The binder covers a surface of the Streptomycetaceae DUF779 domain-containing protein where strands bearing two tryptophans are bordered by acidic side chains and a tyrosine-bearing loop.

Target sequence: MTELERPLLADVYPALVSFLGTALVAEGEPGLARSVERLRFHGWCGCGPYCGYLRTAPEGRAENAWIHLDDGEEPRVWLQLDRDQASFAGMEICEFRLGPAPALDPDRPPHVK

Starting minibinder, 75 residues: GARLIHEERLSPDVVVRAAQDGDRVTLIMIDEKKGKVYPNMNVRKMKYSKTAERIVRAFVRYARRKLALIEAAAQ

The two are predicted to dock like this:
């Protein structure tokens, strides 16, 4: 499956994308906020029963560089930068509430709500 | 170099550690029974709104939640 065949993250989880954009601007990262609009949904890691890592890039793009986003209380997301640090390889969503599972994501982990 | 700024035991088998090196914070959750390191995050400090203390507090909450999920799955 090519990158262009994957849905935009904004089409799968519009509330998440809206939060990320707003929070990144508030953190002084307007460039990264704009990059969120171009992210594509690459599925869930699925590496264990506790895993809530949503992938937004092909495998091998992740860098060990993270940004924590919250609003002081909730919602909470840990964003992982890609190797260029100009976009995101994925995010850990254990504490952010995504809302109802869309048809475009049939494989959401059962603990991610 | 890196300076240990927080260490907290969450269960008999699980410890969280945080270290600061300049403007970066490294966060580790360790399962001592399995000899496994869960997420090892090198968190970039934000210019305007984050302190190492806030990042560590957020990570401890995240680690406790992850531990609860791991324990529920084992039952």
């Amino acid at each position: 499956m090519t990158e262009l065949e994957r849905p935009l993250l904004a089409d799968v989880y519009p509330a998440l994308v809206s939060f990320l954009g707003t929070a990144l601007v508030a953190e002084g990262e307007p460039g990264l906020a704009r990059s969120v609009e171009r992210l594509r949904f690459h599925g869930w890691c699925g590496c264990g029963p506790y895993c809530g890592y949503l992938r937004t890039a092909p495998e091998g793009r992740a860098e060990n560089a993270w940004i924590h986003l919250d609003d002081g209380e909730e919602p909470r997301v840990w964003l992982q930068l890609d190797r260029d640090q100009a976009s995101f390889a994925g995010m850990e969503i254990c504490e952010f509430r995504l809302g109802p599972a869309p048809a475009l994501d049939p494989d959401r982990p059962p603990h991610v709500k | 170099g890196a300076r240990l700024i927080h260490e907290e035991r969450l269960s008999p088998d699980v410890v969280v550690r945080a270290a600061q090196d300049g403007d970066r914070v490294t966060l580790i959750m360790i399962d001592e029974k399995k000899g496994k390191v869960y997420p090892n995050m090198n968190v970039r400090k934000m210019k305007y709104s984050k302190t190492a203390e806030r990042i560590v507090r957020a990570f401890v909450r995240y680690a406790r939640r992850k531990l609860a999920l791991i324990e529920a799955a084992a039952q």

All structures and outcomes here come from computed predictions of the interface, and no affinity has been measured. Mutations are always in the binder, and each candidate is built on the running best, initially the starting design.

## Candidate 1

Arg44 pairs backbones with target Trp66, salt-bridges Glu29 and hydrogen-bonds Gln85; binder Arg61 lies near target Arg76. Is Arg44Gly + Arg61Trp a gain-of-affinity change?

Prediction: No, modelled affinity falls sharply. Trp61 meets target Pro75 and Glu95, but Gly44 only grazes Trp66, and binder Asn42 loses its backbone bonds to the target. Glycine may loosen the strand pairing, though neither mutation is isolated.

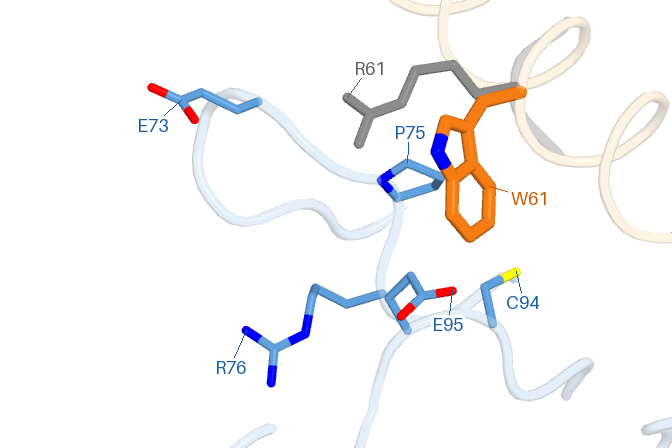
Arg61Trp, with the old side chain gray, the new one orange, and target residues including Pro75, Arg76 and Glu95 blue. The close-ups each come from a single predicted structure, whose polar contacts are dashed; the text counts only contacts that most of the models share.

## Candidate 2

Phe59, in the binder's helix, rests against target Trp78. Is Phe59Ser something I'd regret ordering?

Prediction: Probably; computed binding gets much worse. Ser59 still reaches Trp78, but binder Leu27 no longer does, and contacts around target Tyr50 shift. The phenyl ring likely supports the surrounding packing.

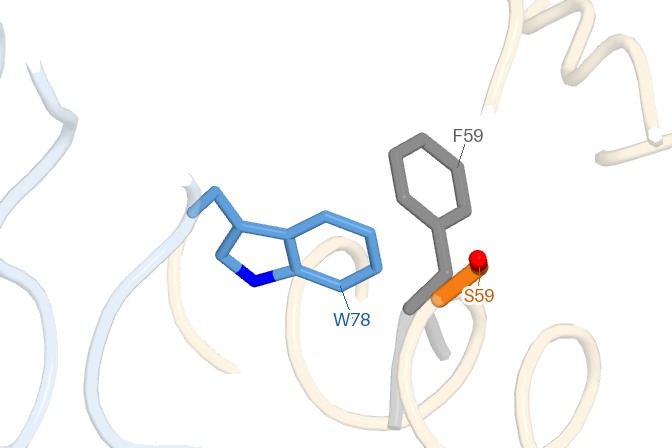
Phe59Ser beside target Trp78.

## Candidate 3

Phe59Leu places an aliphatic side chain at the same contact with target Trp78. Is binding preserved, improved or reduced?

Prediction: Greatly reduced in the model, which cannot place the binder reliably. Together with serine, this suggests that the position needs phenylalanine's size and shape, beyond mere hydrophobicity.

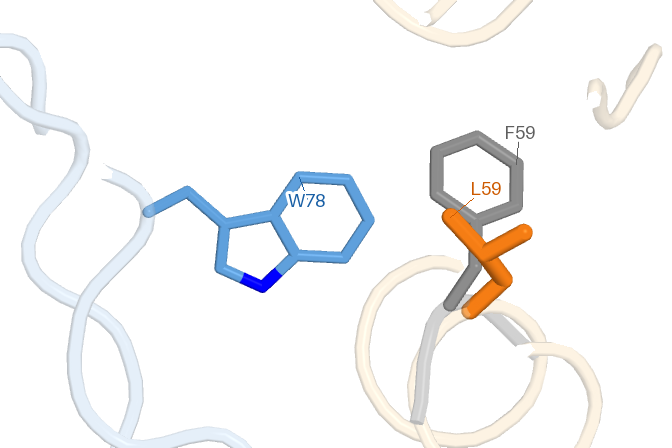
Phe59Leu with target Trp78.

## Candidate 4

Loop residue Lys47 only brushes target Glu27. Would the Lys47Pro variant bind weaker than the running best, or stronger?

Prediction: Probably neither; expected binding is roughly equal. Pro47 lies against target Glu29, and the loop seems to tolerate its rigidity. The mutation is not kept.

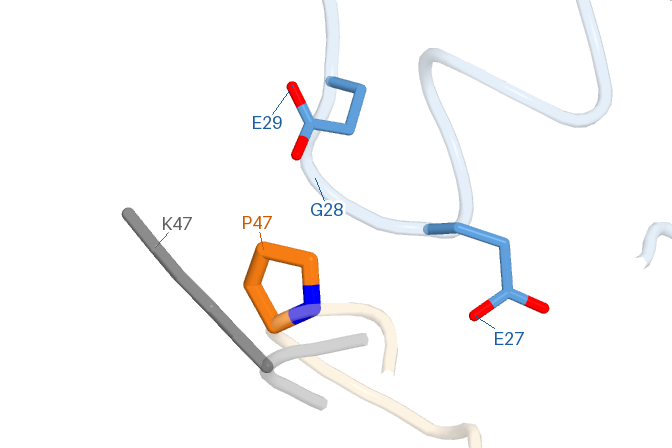
Lys47Pro near target Glu27, Gly28 and Glu29.

## Candidate 5

Loop residue Lys50 leans on target His68 and salt-bridges Asp70. Is Lys50Gln a gain-of-affinity substitution?

Prediction: Yes, predicted affinity improves, making this the running best. Gln50 makes little contact itself, but binder Tyr48 and Ser49 gain backbone hydrogen bonds to target Glu27, and binder Arg65 bonds to target His111's backbone. A better-seated loop may outweigh the lost salt bridge.

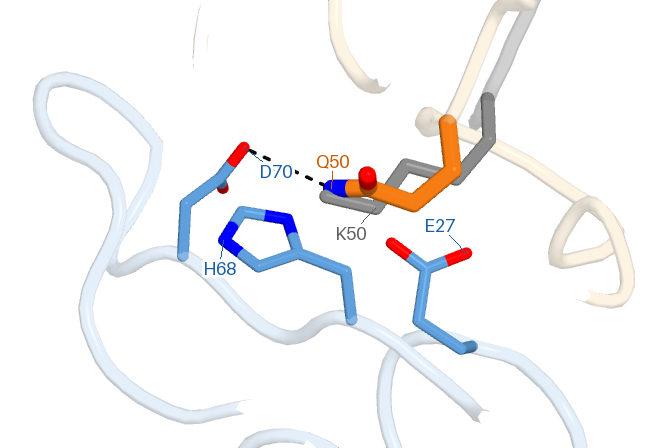
Lys50Gln with target Glu27, His68 and Asp70.

## Candidate 6

Asn42, on the binder's fourth strand, makes backbone hydrogen bonds with target Asn64 and Trp66. Would I regret ordering Asn42Asp?

Prediction: Probably; modelled binding worsens. Asp42 keeps those bonds, but binder Tyr48 loses its bond to target Glu27. Added negative charge may suit this acidic target poorly.

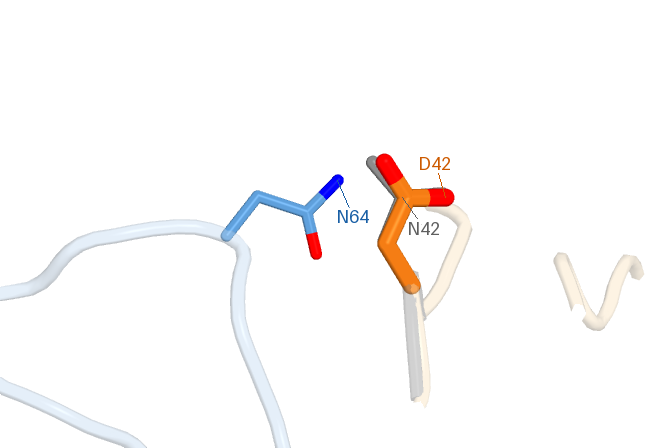
Asn42Asp beside target Asn64.

## Candidate 7

Helix residue Tyr62 contacts target Trp78, Glu92 and Cys94. Is binding preserved, improved or reduced following Tyr62Trp?

Prediction: Preserved, as computed. Trp62 retains Glu92 and Cys94 as partners but leaves Trp78, so either aromatic ring seems adequate. Tyrosine stays.

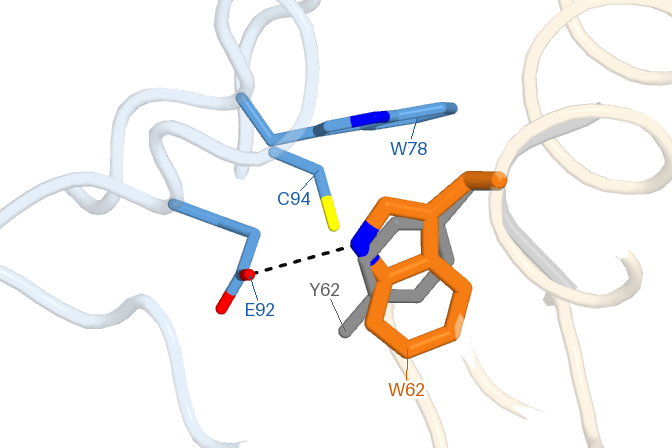
Tyr62Trp with target Trp78, Glu92 and Cys94.

## Candidate 8

Arg44 salt-bridges target Glu29, while helix residue Arg65 bonds to target His111's backbone. Would Arg44Lys + Arg65Gln bind weaker or stronger?

Prediction: Weaker, most likely. Lys44 keeps the backbone pairing with target Trp66 but loses the salt bridge, and Gln65 switches to target Glu95. Arginine's reach may matter at either position.

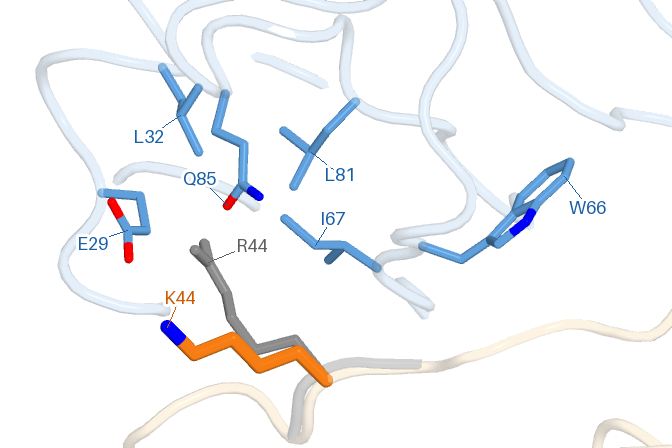
Arg44Lys among target residues including Glu29, Trp66 and Gln85.

## Candidate 9

Asn42 lies against target Asn64; helix residue Arg61 now salt-bridges target Glu74 and Glu95. Does Asn42Tyr + Arg61Glu gain affinity?

Prediction: No, expected affinity drops. Tyr42 preserves the strand contacts, whereas Glu61 loses both bridges. Charge repulsion is a plausible cause, although the tyrosine may contribute.

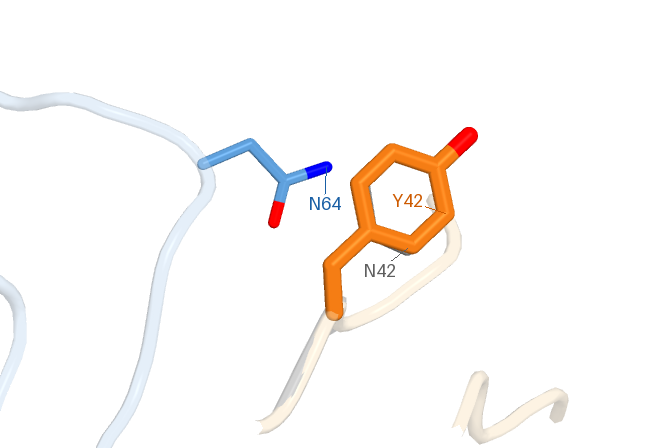
Asn42Tyr beside target Asn64.

## Candidate 10

Ala73, near the end of the binder's helix, touches target Tyr50. Is Ala73Ile an order I'd regret?

Prediction: Not really; modelled binding is about the same. Ile73 covers target Pro49 as well, while binder Arg65 loses its bond to target His111, perhaps cancelling any gain. Alanine stays.

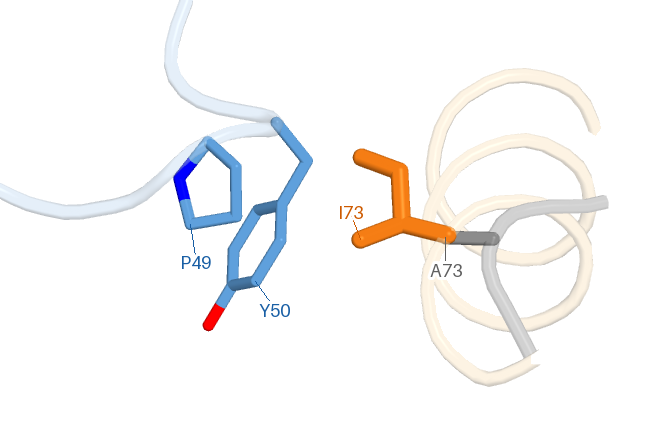
Ala73Ile with target Pro49 and Tyr50.

## Candidate 11

Strand residue Met41 lies against target Trp66 and Trp78. Does Met41Leu preserve, improve or reduce binding?

Prediction: Computed binding is reduced. Leu41 still touches both rings, though binder Tyr48 loses its bond to target Glu27. The local contacts offer no clear explanation; flexible, unbranched methionine may simply fit better.

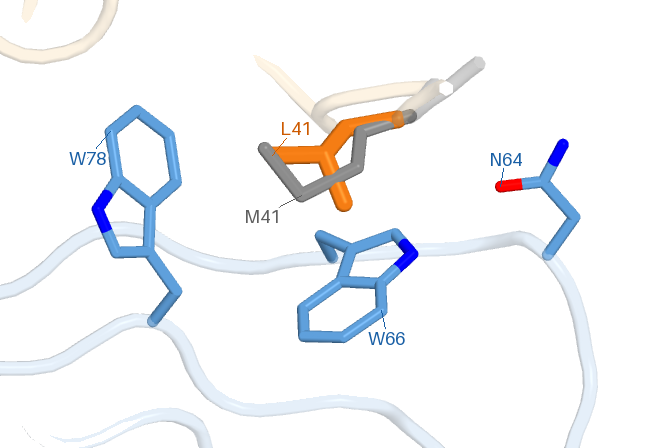
Met41Leu with target Asn64, Trp66 and Trp78.

## Candidate 12

On the binder's helix, Ala58 meets target His68, Pro75 and Trp78, while Leu69 meets target Tyr50 and His111. Would Ala58Met + Leu69Val bind weaker or stronger?

Prediction: Roughly equal in the model, so neither is kept. Val69 holds the same partners, and Met58 leaves Trp78 to spread along the target's Gly72–Pro75 loop. Binder Arg61 loses its salt bridges, possibly offsetting the new packing.

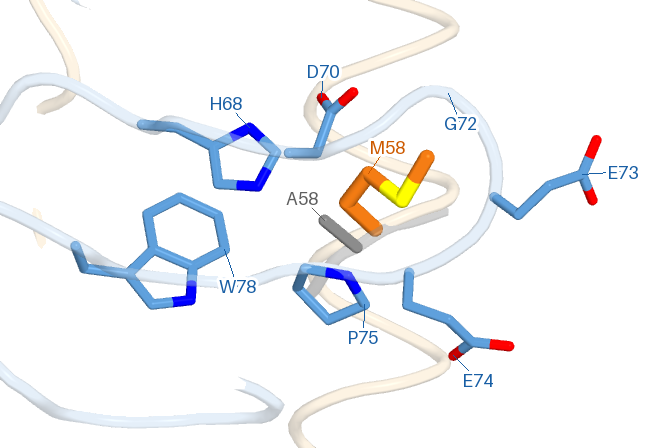
Ala58Met amid target residues including His68, Asp70, Pro75 and Trp78.

## Candidate 13

Leu27, on the binder's third strand, touches target Trp78; Leu69 touches target Tyr50 and His111. Is Leu27Lys + Leu69Phe a gain-of-affinity change?

Prediction: No, predicted affinity falls steeply. Phe69 keeps both partners, but Lys27 scarcely reaches Trp78. A charge in this hydrophobic cluster is the likelier cause, though the pair leaves that unproven.

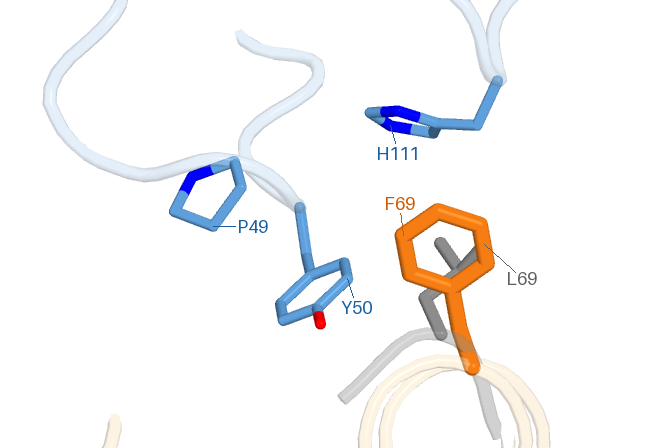
Leu69Phe with target Pro49, Tyr50 and His111.

## Candidate 14

Met41 spans both target tryptophans, and Arg65 bonds to target His111. Would I regret ordering Met41Ala + Arg65Lys?

Prediction: Probably; expected binding gets worse. Ala41 reaches only target Trp66, and Lys65 trades His111 for a salt bridge with target Glu95. Lost tryptophan coverage could explain this, but either mutation may contribute.

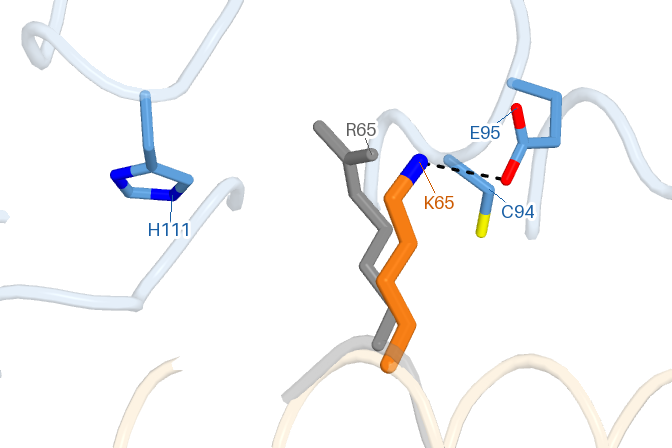
Arg65Lys with target Cys94, Glu95 and His111.

## Candidate 15

Met41 contacts target Trp66 and Trp78, while helix residue Lys66 rests on target Tyr50. Is binding preserved, improved or reduced following Met41Leu + Lys66Tyr?

Prediction: Greatly reduced, as modelled. Tyr66 still meets Tyr50, but Leu41 now misses Trp78. Since Met41Leu alone costs less, the bulky tyrosine probably adds to the damage.

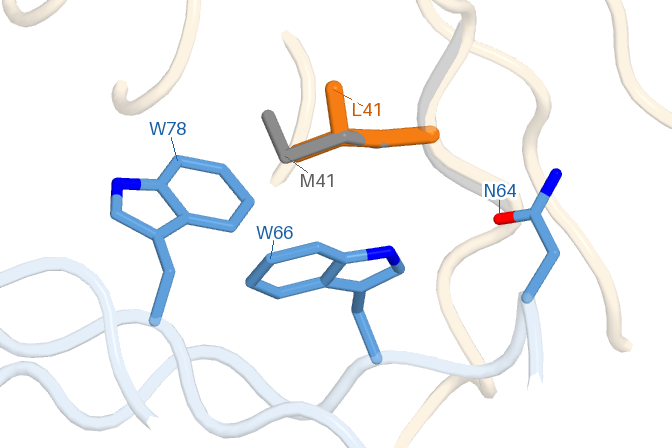
Met41Leu near target Asn64, Trp66 and Trp78.

## Candidate 16

Asn42 bonds to target Asn64 and Trp66, and Lys66 contacts target Tyr50. Would Asn42Asp + Lys66Arg bind weaker than the running best, or stronger?

Prediction: Weaker, most likely. Both positions keep their contacts, while binder Tyr48 loses its bond to target Glu27. This resembles Asn42Asp alone, suggesting that arginine offers no rescue.

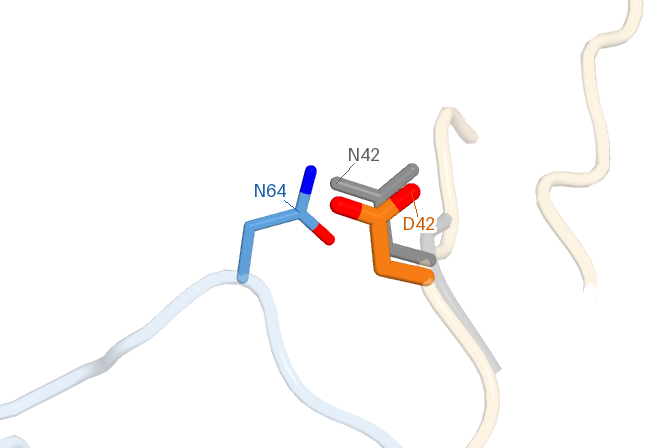
Asn42Asp next to target Asn64.

## Candidate 17

Arg44 engages target Glu29 and Trp66; helix residue Ile70 sits against target Tyr50. Does Arg44Glu + Ile70Thr gain affinity?

Prediction: No, computed affinity is far lower. Glu44 loses the salt bridge and backbone pairing, and Thr70 only skims Tyr50. Repulsion from Glu29 and reduced hydrophobic packing may both count.

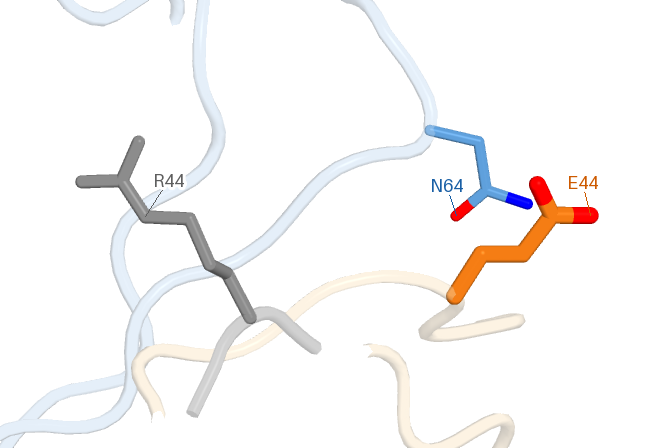
Arg44Glu with target Asn64, the old binder overlaid on the new pose.

## Candidate 18

Neither loop residue Asp13 nor fourth-strand Pro39 contacts the target consistently. Is Asp13Asn + Pro39Lys something I'd regret ordering?

Prediction: No, modelled binding improves, and both mutations join the running best. Lys39 lies against target Trp66 and salt-bridges Glu92, while Asn13 still lacks a steady partner. The lysine's contacts are a plausible reason, but both mutations make the binder more positive, and neither is tested alone.

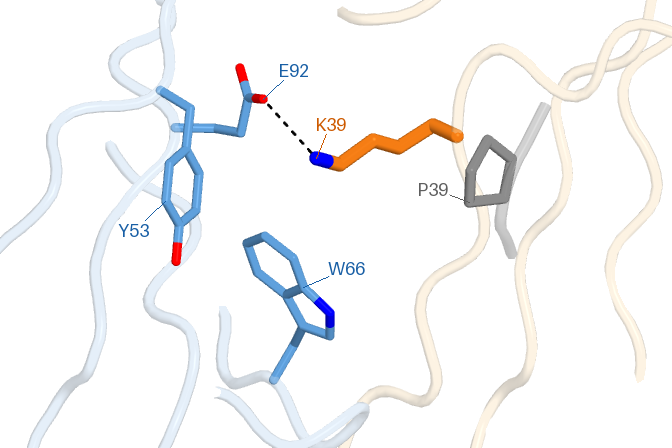
Pro39Lys with target Tyr53, Trp66 and Glu92.

## Candidate 19

Strand residue Tyr38 touches target Tyr50. Is binding preserved, improved or reduced following Tyr38Val?

Prediction: Preserved in the model. Val38 has no lasting target contact, perhaps harmlessly because the binder's helix also covers Tyr50. The mutation is not kept.

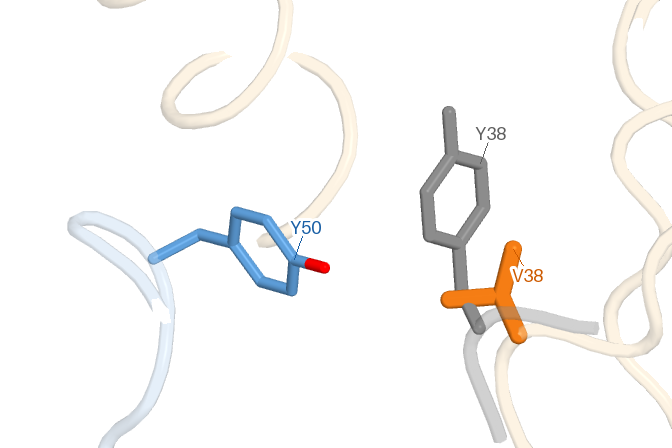
Tyr38Val near target Tyr50.

## What this target wants

The overall best design carries Asp13Asn + Pro39Lys + Lys50Gln. Its interface is confidently modelled, and it is predicted to bind far better than the starting design.

Final sequence: GARLIHEERLSPNVVVRAAQDGDRVTLIMIDEKKGKVYKNMNVRKMKYSQTAERIVRAFVRYARRKLALIEAAAQ

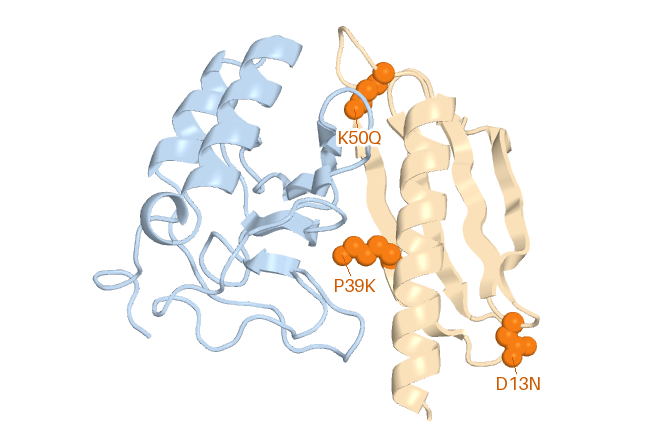
The final complex, with the target pale blue, the binder pale orange and the mutated side chains as orange spheres.

The predictions favor a hydrophobic core over target Trp66 and Trp78, formed by binder residues including Leu27, Met41, Val43 and Phe59. Single mutations give the clearest support to methionine at 41 and phenylalanine at 59. Alongside this core, binder Asn42 and Arg44 hold the strand against the target through backbone hydrogen bonds.

Around the core, the predictions favor well-placed positive charges: binder Lys39 at target Glu92, Arg44 at target Glu29, and Arg61 at target Glu74 and Glu95, although the evidence for each comes from paired mutations. Binder position 50 is an exception, where neutral glutamine fares better than a salt-bridging lysine. Binder Lys66, Leu69 and Ile70 cover target Tyr50, while positions 38, 47, 62 and 73 tolerate the replacements tried without clear gain.

The predictions argue against shrinking Phe59, shortening or branching Met41, and placing an acid at 42. More tentatively, they also disfavor replacing Arg44, or introducing an acid at 61, a charge at 27, tyrosine at 66 or a small polar side chain at 70.